User: My starting design is a nanobody with this sequence: DVQLQASGGGSVQAGGSLRLSCVASQNISDLVSMGWYRQVPGSQRERVALIVDKFIYLAGSVEGRFTISRDNAKNSIYLQMNNLKPEDSAVYYCRAEDEGTYWGQGTQVTVSS

Its target is the transposon-encoded protein TnpV from Selenomonas: MPTGTEHGYWRSICKKYMQEQRADDWRYLLKIGRTDTFLNVVDQKFYEKEYSVPMEEYGVTEELKAKDPMAWIQCYNQVRAQIKERCSRTWKIFAQAMLIYSKRQESKLS

How does the nanobody sit on it?

Reply: It lies along a helical face. All structures and binding effects here come from computation rather than measurement. Numbering is sequential along each chain, not by an antibody scheme.

The binder's Val32 in CDR1 and Leu50, Val52, Phe55 and Tyr57 in CDR2 cover a largely hydrophobic strip that includes target Ile93, Phe94, Ala97, Met98, Ile100 and Tyr101. Around it, salt bridges join binder Asp53 to target Lys45, binder Glu99 to target Arg89, and binder Glu63 to target Arg104 and Lys108.

User: In the binder's CDR3, Glu99 both rests against and pairs with target Arg89. Describe the change in predicted affinity from E99D.

Reply: Predicted affinity falls, so the start remains the working design. Asp99 only grazes target Arg89, Thr90 and Ile93, and the salt bridge is gone. Aspartate keeps the charge but is one carbon shorter, probably too short to pair well.

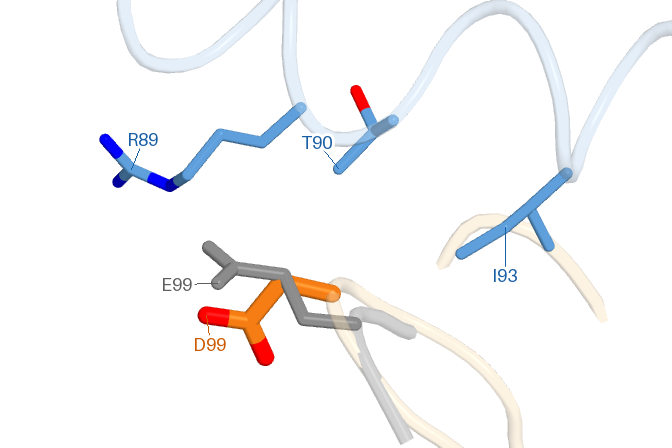
E99D beside target Arg89, Thr90 and Ile93, with the old side chain gray, the new one orange and target residues blue. Only one of the repeated predictions is pictured each time, with dashes for its possible hydrogen bonds; the text follows the consensus of the predictions, so the two can differ.

User: Binder Phe55 lies against target Val41, Met98 and Tyr101. Does the F55E variant bind more tightly than the working design?

Reply: No; predicted binding is far weaker, and no reliable pose emerges. Replacing an aromatic ring with a charge likely costs too much in these hydrophobic surroundings.

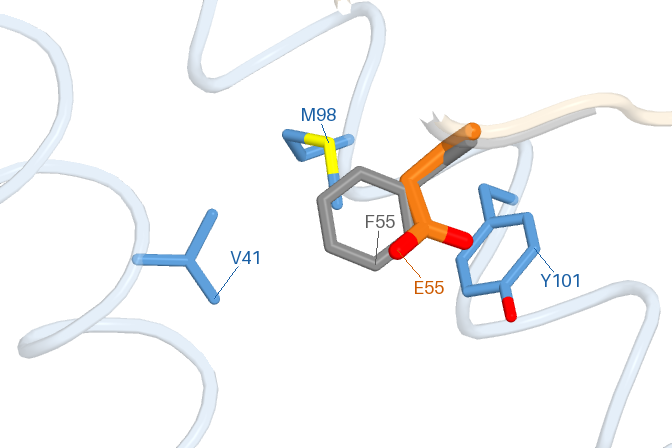
F55E laid onto the earlier design's pose, with target Val41, Met98 and Tyr101.

User: Is F55M, at that same patch, deleterious to binding?

Reply: Yes, it is predicted to be severely deleterious, and the binder's placement becomes uncertain. Methionine is hydrophobic but flexible, which suggests that the flat, rigid ring supplies more than nonpolar character.

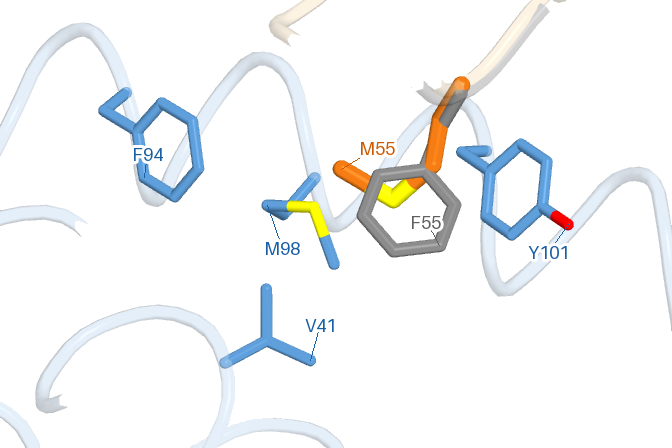
F55M with target Val41, Phe94, Met98 and Tyr101.

User: Thr101 in the binder's CDR3 has no lasting contact with the target. Summarise the binding consequence of T101V.

Reply: Predicted binding is essentially unaltered, and the edit is not kept. Val101 also stays out of the interface, so exchanging a hydroxyl for a methyl probably matters little.

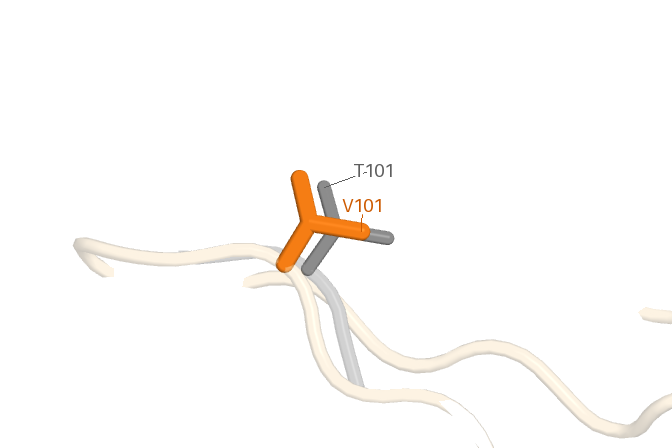
T101V, with no target residue close enough to draw.

User: Binder Leu50 touches target Ile100. Estimate whether L50I improves, impairs or maintains binding.

Reply: It likely impairs binding greatly, and the prediction gives no dependable pose. Isoleucine is the same size but branches closer to the backbone, so the exact shape may matter, either for the contact or for supporting CDR2.

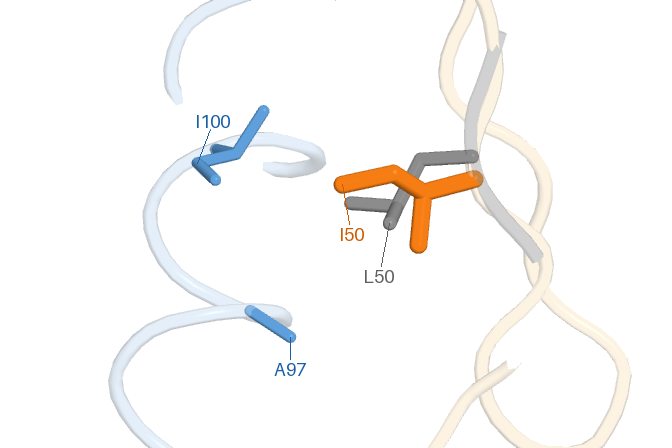
L50I near target Ala97 and Ile100.

User: Binder Val52 nestles among target Phe94, Ala97 and Met98. Would the V52H variant lose grip?

Reply: Yes, its predicted grip loosens sharply. The binder adopts a different pose, with His52 against target Tyr58 and hydrogen-bonded to target Gln82. The polar imidazole probably suits the original hydrophobic patch poorly, and the new contacts do not compensate.

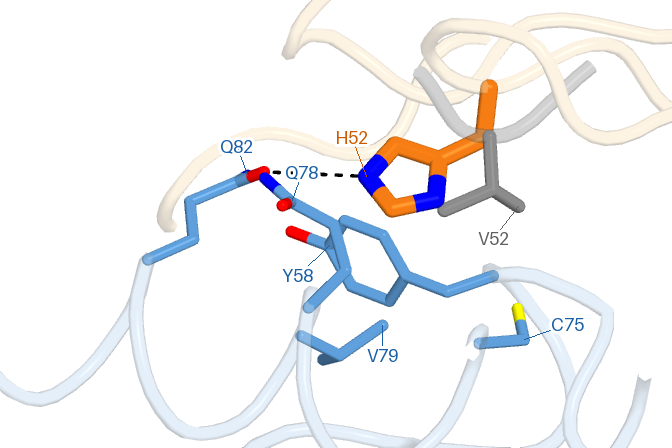
V52H with the old binder laid onto the new pose, showing target Tyr58, Cys75, Gln78, Val79 and Gln82.

User: Binder Val32 meets target Thr90, Ile93 and Phe94. How does predicted affinity change with V32N?

Reply: Predicted affinity falls steeply, with no trustworthy placement. Asparagine's amide needs hydrogen-bond partners, which this mostly nonpolar spot probably cannot supply in place of water.

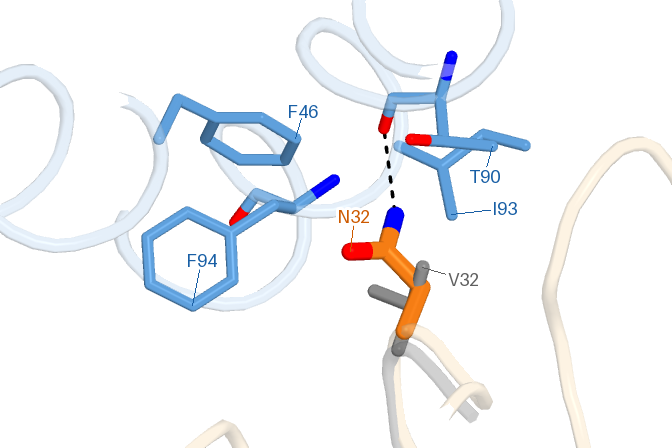
V32N with target Phe46, Thr90, Ile93 and Phe94.

User: Asp98 in the binder's CDR3 only brushes target Thr90 and Ile93. Does D98Y bind more tightly than the working design?

Reply: No; modelled binding is weaker. Tyr98 brushes the same two residues, so the larger ring adds no real packing. The contacts do not explain the loss.

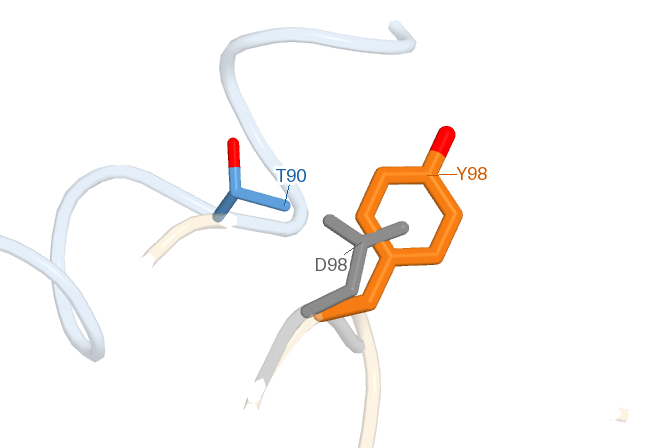
D98Y near target Thr90.

User: Back at binder Val52, which contacts target Phe94, Ala97 and Met98, is V52P deleterious?

Reply: Yes, strongly so in the prediction, which leaves the pose unresolved. Proline is nonpolar, but it restricts the backbone and removes an amide hydrogen, possibly distorting CDR2.

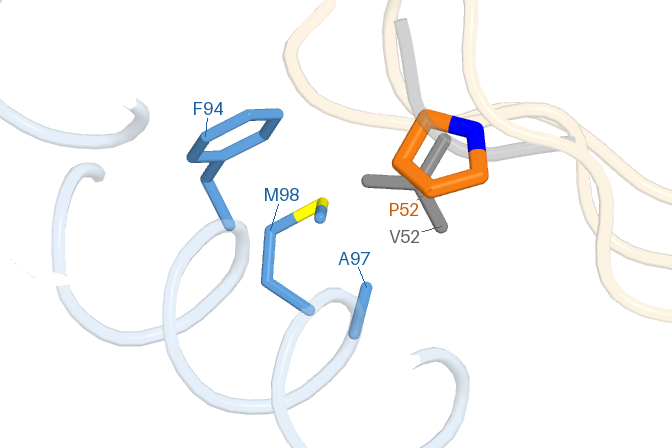
V52P with target Phe94, Ala97 and Met98.

User: Summarise the consequence of D98K, where the binder's aspartate skims target Thr90 and Ile93.

Reply: Predicted binding is greatly reduced, and the binder cannot be placed with confidence. A long, positive side chain might be repelled by target Arg89 or disturb CDR3, though the slight original contacts establish neither.

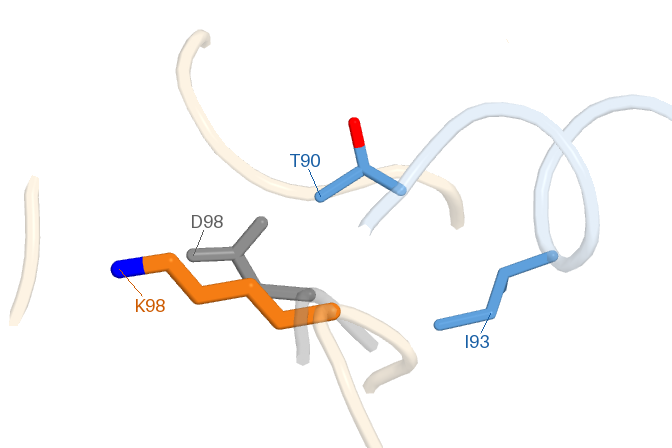
D98K near target Thr90 and Ile93.

User: Estimate the effect of V52A, which shortens the binder side chain facing target Phe94, Ala97 and Met98.

Reply: It is expected to impair binding heavily, and no convincing pose appears. Alanine probably leaves too much of the patch uncovered, so this position seems to need bulk as well as hydrophobicity.

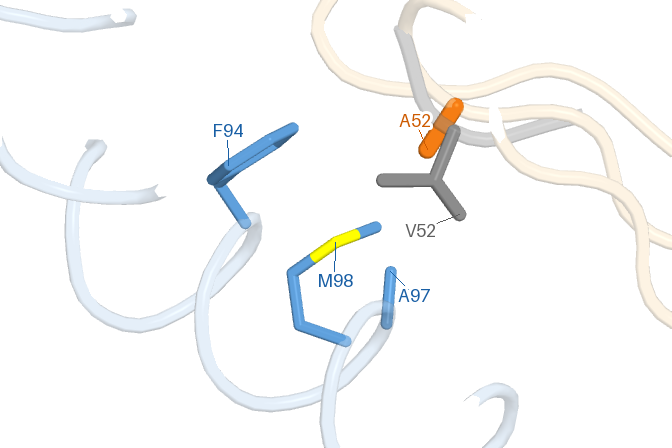
V52A with target Phe94, Ala97 and Met98.

User: Ile56 in the binder's CDR2 has only glancing contact with target Tyr101. Would I56T lose grip?

Reply: Yes, its computed grip loosens. Thr56 keeps that marginal contact, so the interface offers no clear reason. Isoleucine may help hold its CDR2 neighbours in position.

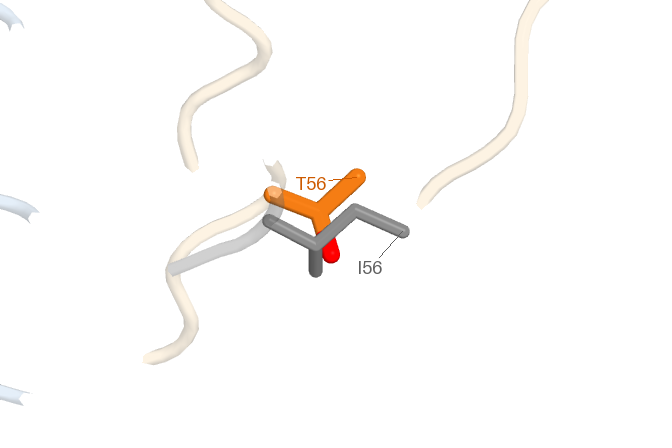
I56T, with no target residue near enough to show.

User: Binder Asp53 lies against target Lys45 and Phe94, forming a salt bridge with the lysine. Describe the affinity change from D53L.

Reply: Predicted affinity drops a long way, and the binding mode becomes uncertain. Leucine cannot pair with the lysine, which suggests the salt bridge is worth more here than extra hydrophobic surface.

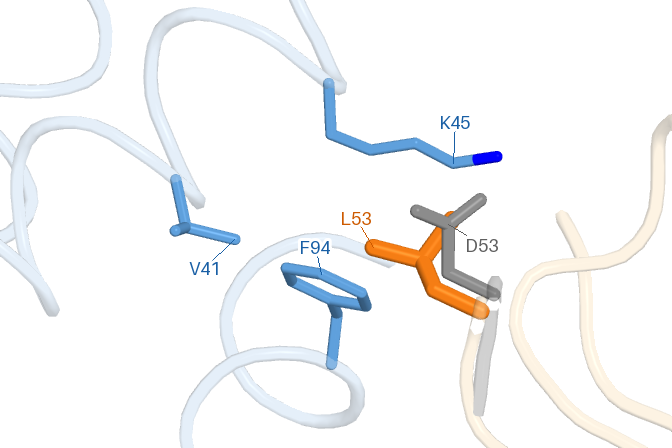
D53L with target Val41, Lys45 and Phe94.

User: F55V replaces the binder's ring on target Val41, Met98 and Tyr101. Does this variant bind more tightly?

Reply: No; computed binding is much weaker, without a settled pose. Valine is probably too short to span the surface that the ring covers.

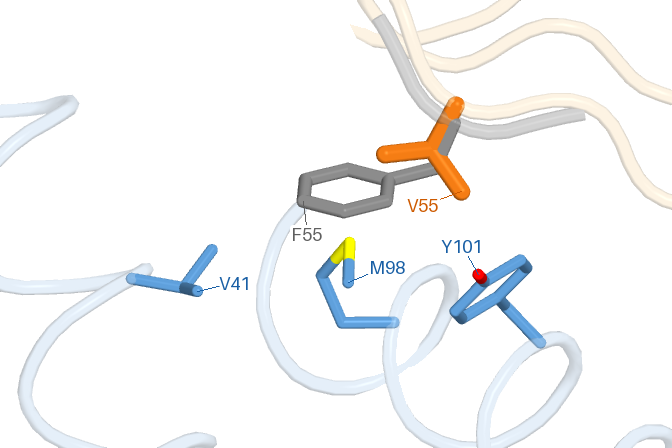
F55V laid onto the earlier design's pose, with target Val41, Met98 and Tyr101.

User: Is D98N deleterious, given binder Asp98's light contact with target Thr90 and Ile93?

Reply: No, it is predicted to be neutral, and the working design is still the start. Asn98 makes the same light contacts. The negative charge appears dispensable, while the tyrosine and lysine variants suggest that a compact side chain is preferred.

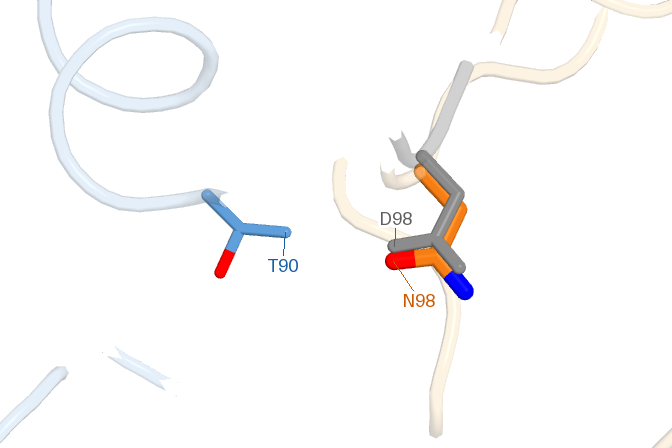
D98N near target Thr90.

User: Summarise the consequence of F55Y for the binder position resting on target Val41, Met98 and Tyr101.

Reply: Predicted binding is enhanced, and this variant becomes the working design. Tyr55 touches the same three residues, although binder Leu50 loses its contact with target Ile100. Unlike glutamate, methionine and valine, tyrosine preserves the aromatic ring, which likely explains why it fits. No new hydrogen bond appears, so the contacts do not explain its advantage over phenylalanine.

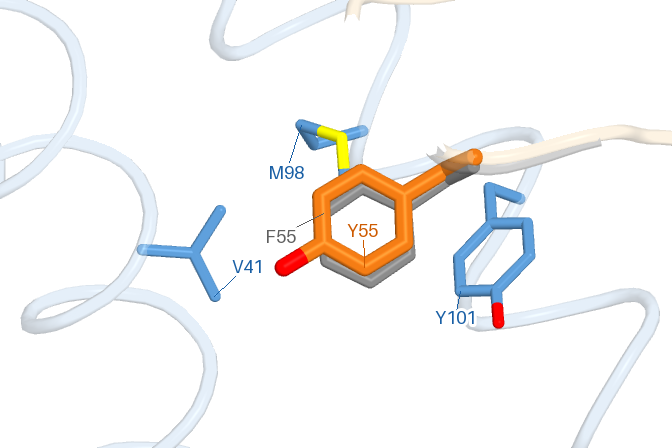
F55Y with target Val41, Met98 and Tyr101.

User: With Tyr55 in place, binder Val52 still contacts target Phe94, Ala97 and Met98. Estimate whether V52F improves, impairs or maintains binding.

Reply: It is predicted to improve binding, and the working design becomes V52F+F55Y. Phe52 keeps all three contacts and also reaches target Tyr101, while binder Leu50 regains target Ile100. A large nonpolar ring probably covers the patch more fully, supplying the bulk that alanine lacks without histidine's polarity or proline's backbone constraint.

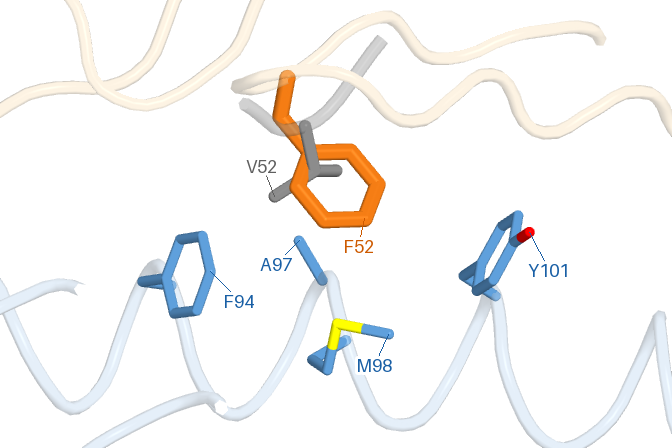
V52F with target Phe94, Ala97, Met98 and Tyr101.

User: Leu31 in the binder's CDR1 makes no consistent target contact. Would L31F lose grip?

Reply: No, its predicted grip stays about the same, and leucine is retained. Phe31 does not engage the target either. An added ring presumably offers little where it has no target surface to cover.

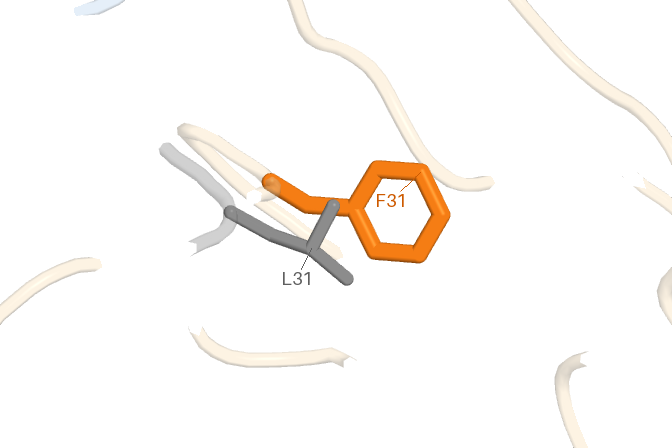
L31F, with no target residue within drawing range.

User: Binder Tyr57 leans on target Ile100 and Arg104. Describe the change in predicted affinity from Y57R.

Reply: Predicted affinity falls sharply, so tyrosine stays. The variant has no well-defined pose. Losing the ring probably removes useful packing, and the new positive charge may be repelled by target Arg104.

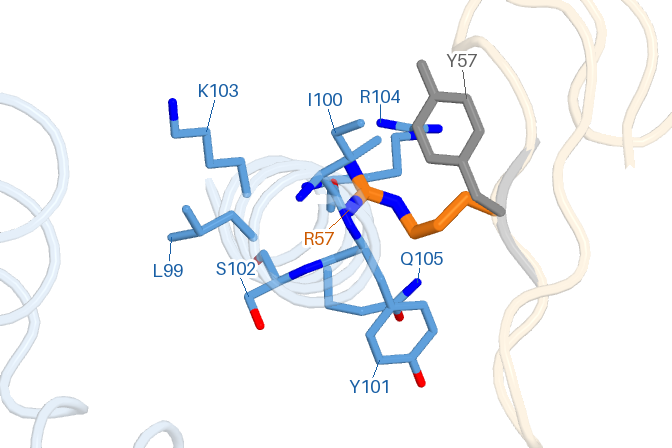
Y57R laid onto the earlier design's pose, with target Leu99 through Gln105, including Ile100 and Arg104.

User: Which design comes out best overall?

Reply: V52F+F55Y, which has a confidently modelled interface and is predicted to bind far better than the start. Its sequence is: DVQLQASGGGSVQAGGSLRLSCVASQNISDLVSMGWYRQVPGSQRERVALIFDKYIYLAGSVEGRFTISRDNAKNSIYLQMNNLKPEDSAVYYCRAEDEGTYWGQGTQVTVSS

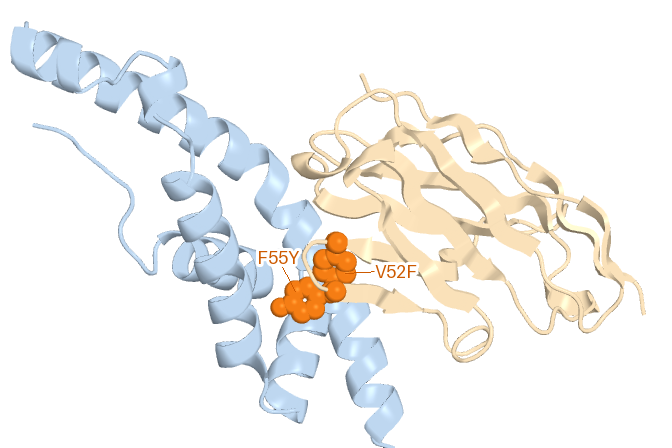
The whole final complex, with the target pale blue, the binder pale orange and the side chains changed by V52F+F55Y as orange spheres.

User: What does this target want from a binder?

Reply: The predictions favor an aromatic CDR2 over the hydrophobic helical face. In the final complex, binder Phe52 covers target Phe94, Ala97, Met98 and Tyr101, binder Tyr55 shares target Met98 and Tyr101, and binder Tyr57 lies on target Ile100 and Arg104. Beside these rings, they favor keeping the binder's nonpolar Val32 and the particular shape of its Leu50.

Around that core, the favored design meets positive target residues with acids. Binder Asp53 pairs with target Lys45, and binder Glu99 appears to need its full length for target Arg89. Binder Glu63 pairs with target Arg104 and Lys108, and binder Leu58 makes a backbone hydrogen bond to target Arg104, though no variant tests those two positions.

The predictions argue against polar residues at binder positions 32 and 52, alanine or proline at 52, and losing the ring at 55. They also disfavor threonine at 56, arginine at 57, and large side chains at 98. The edits at binder positions 31 and 101, outside the interface, leave predicted binding about where it is.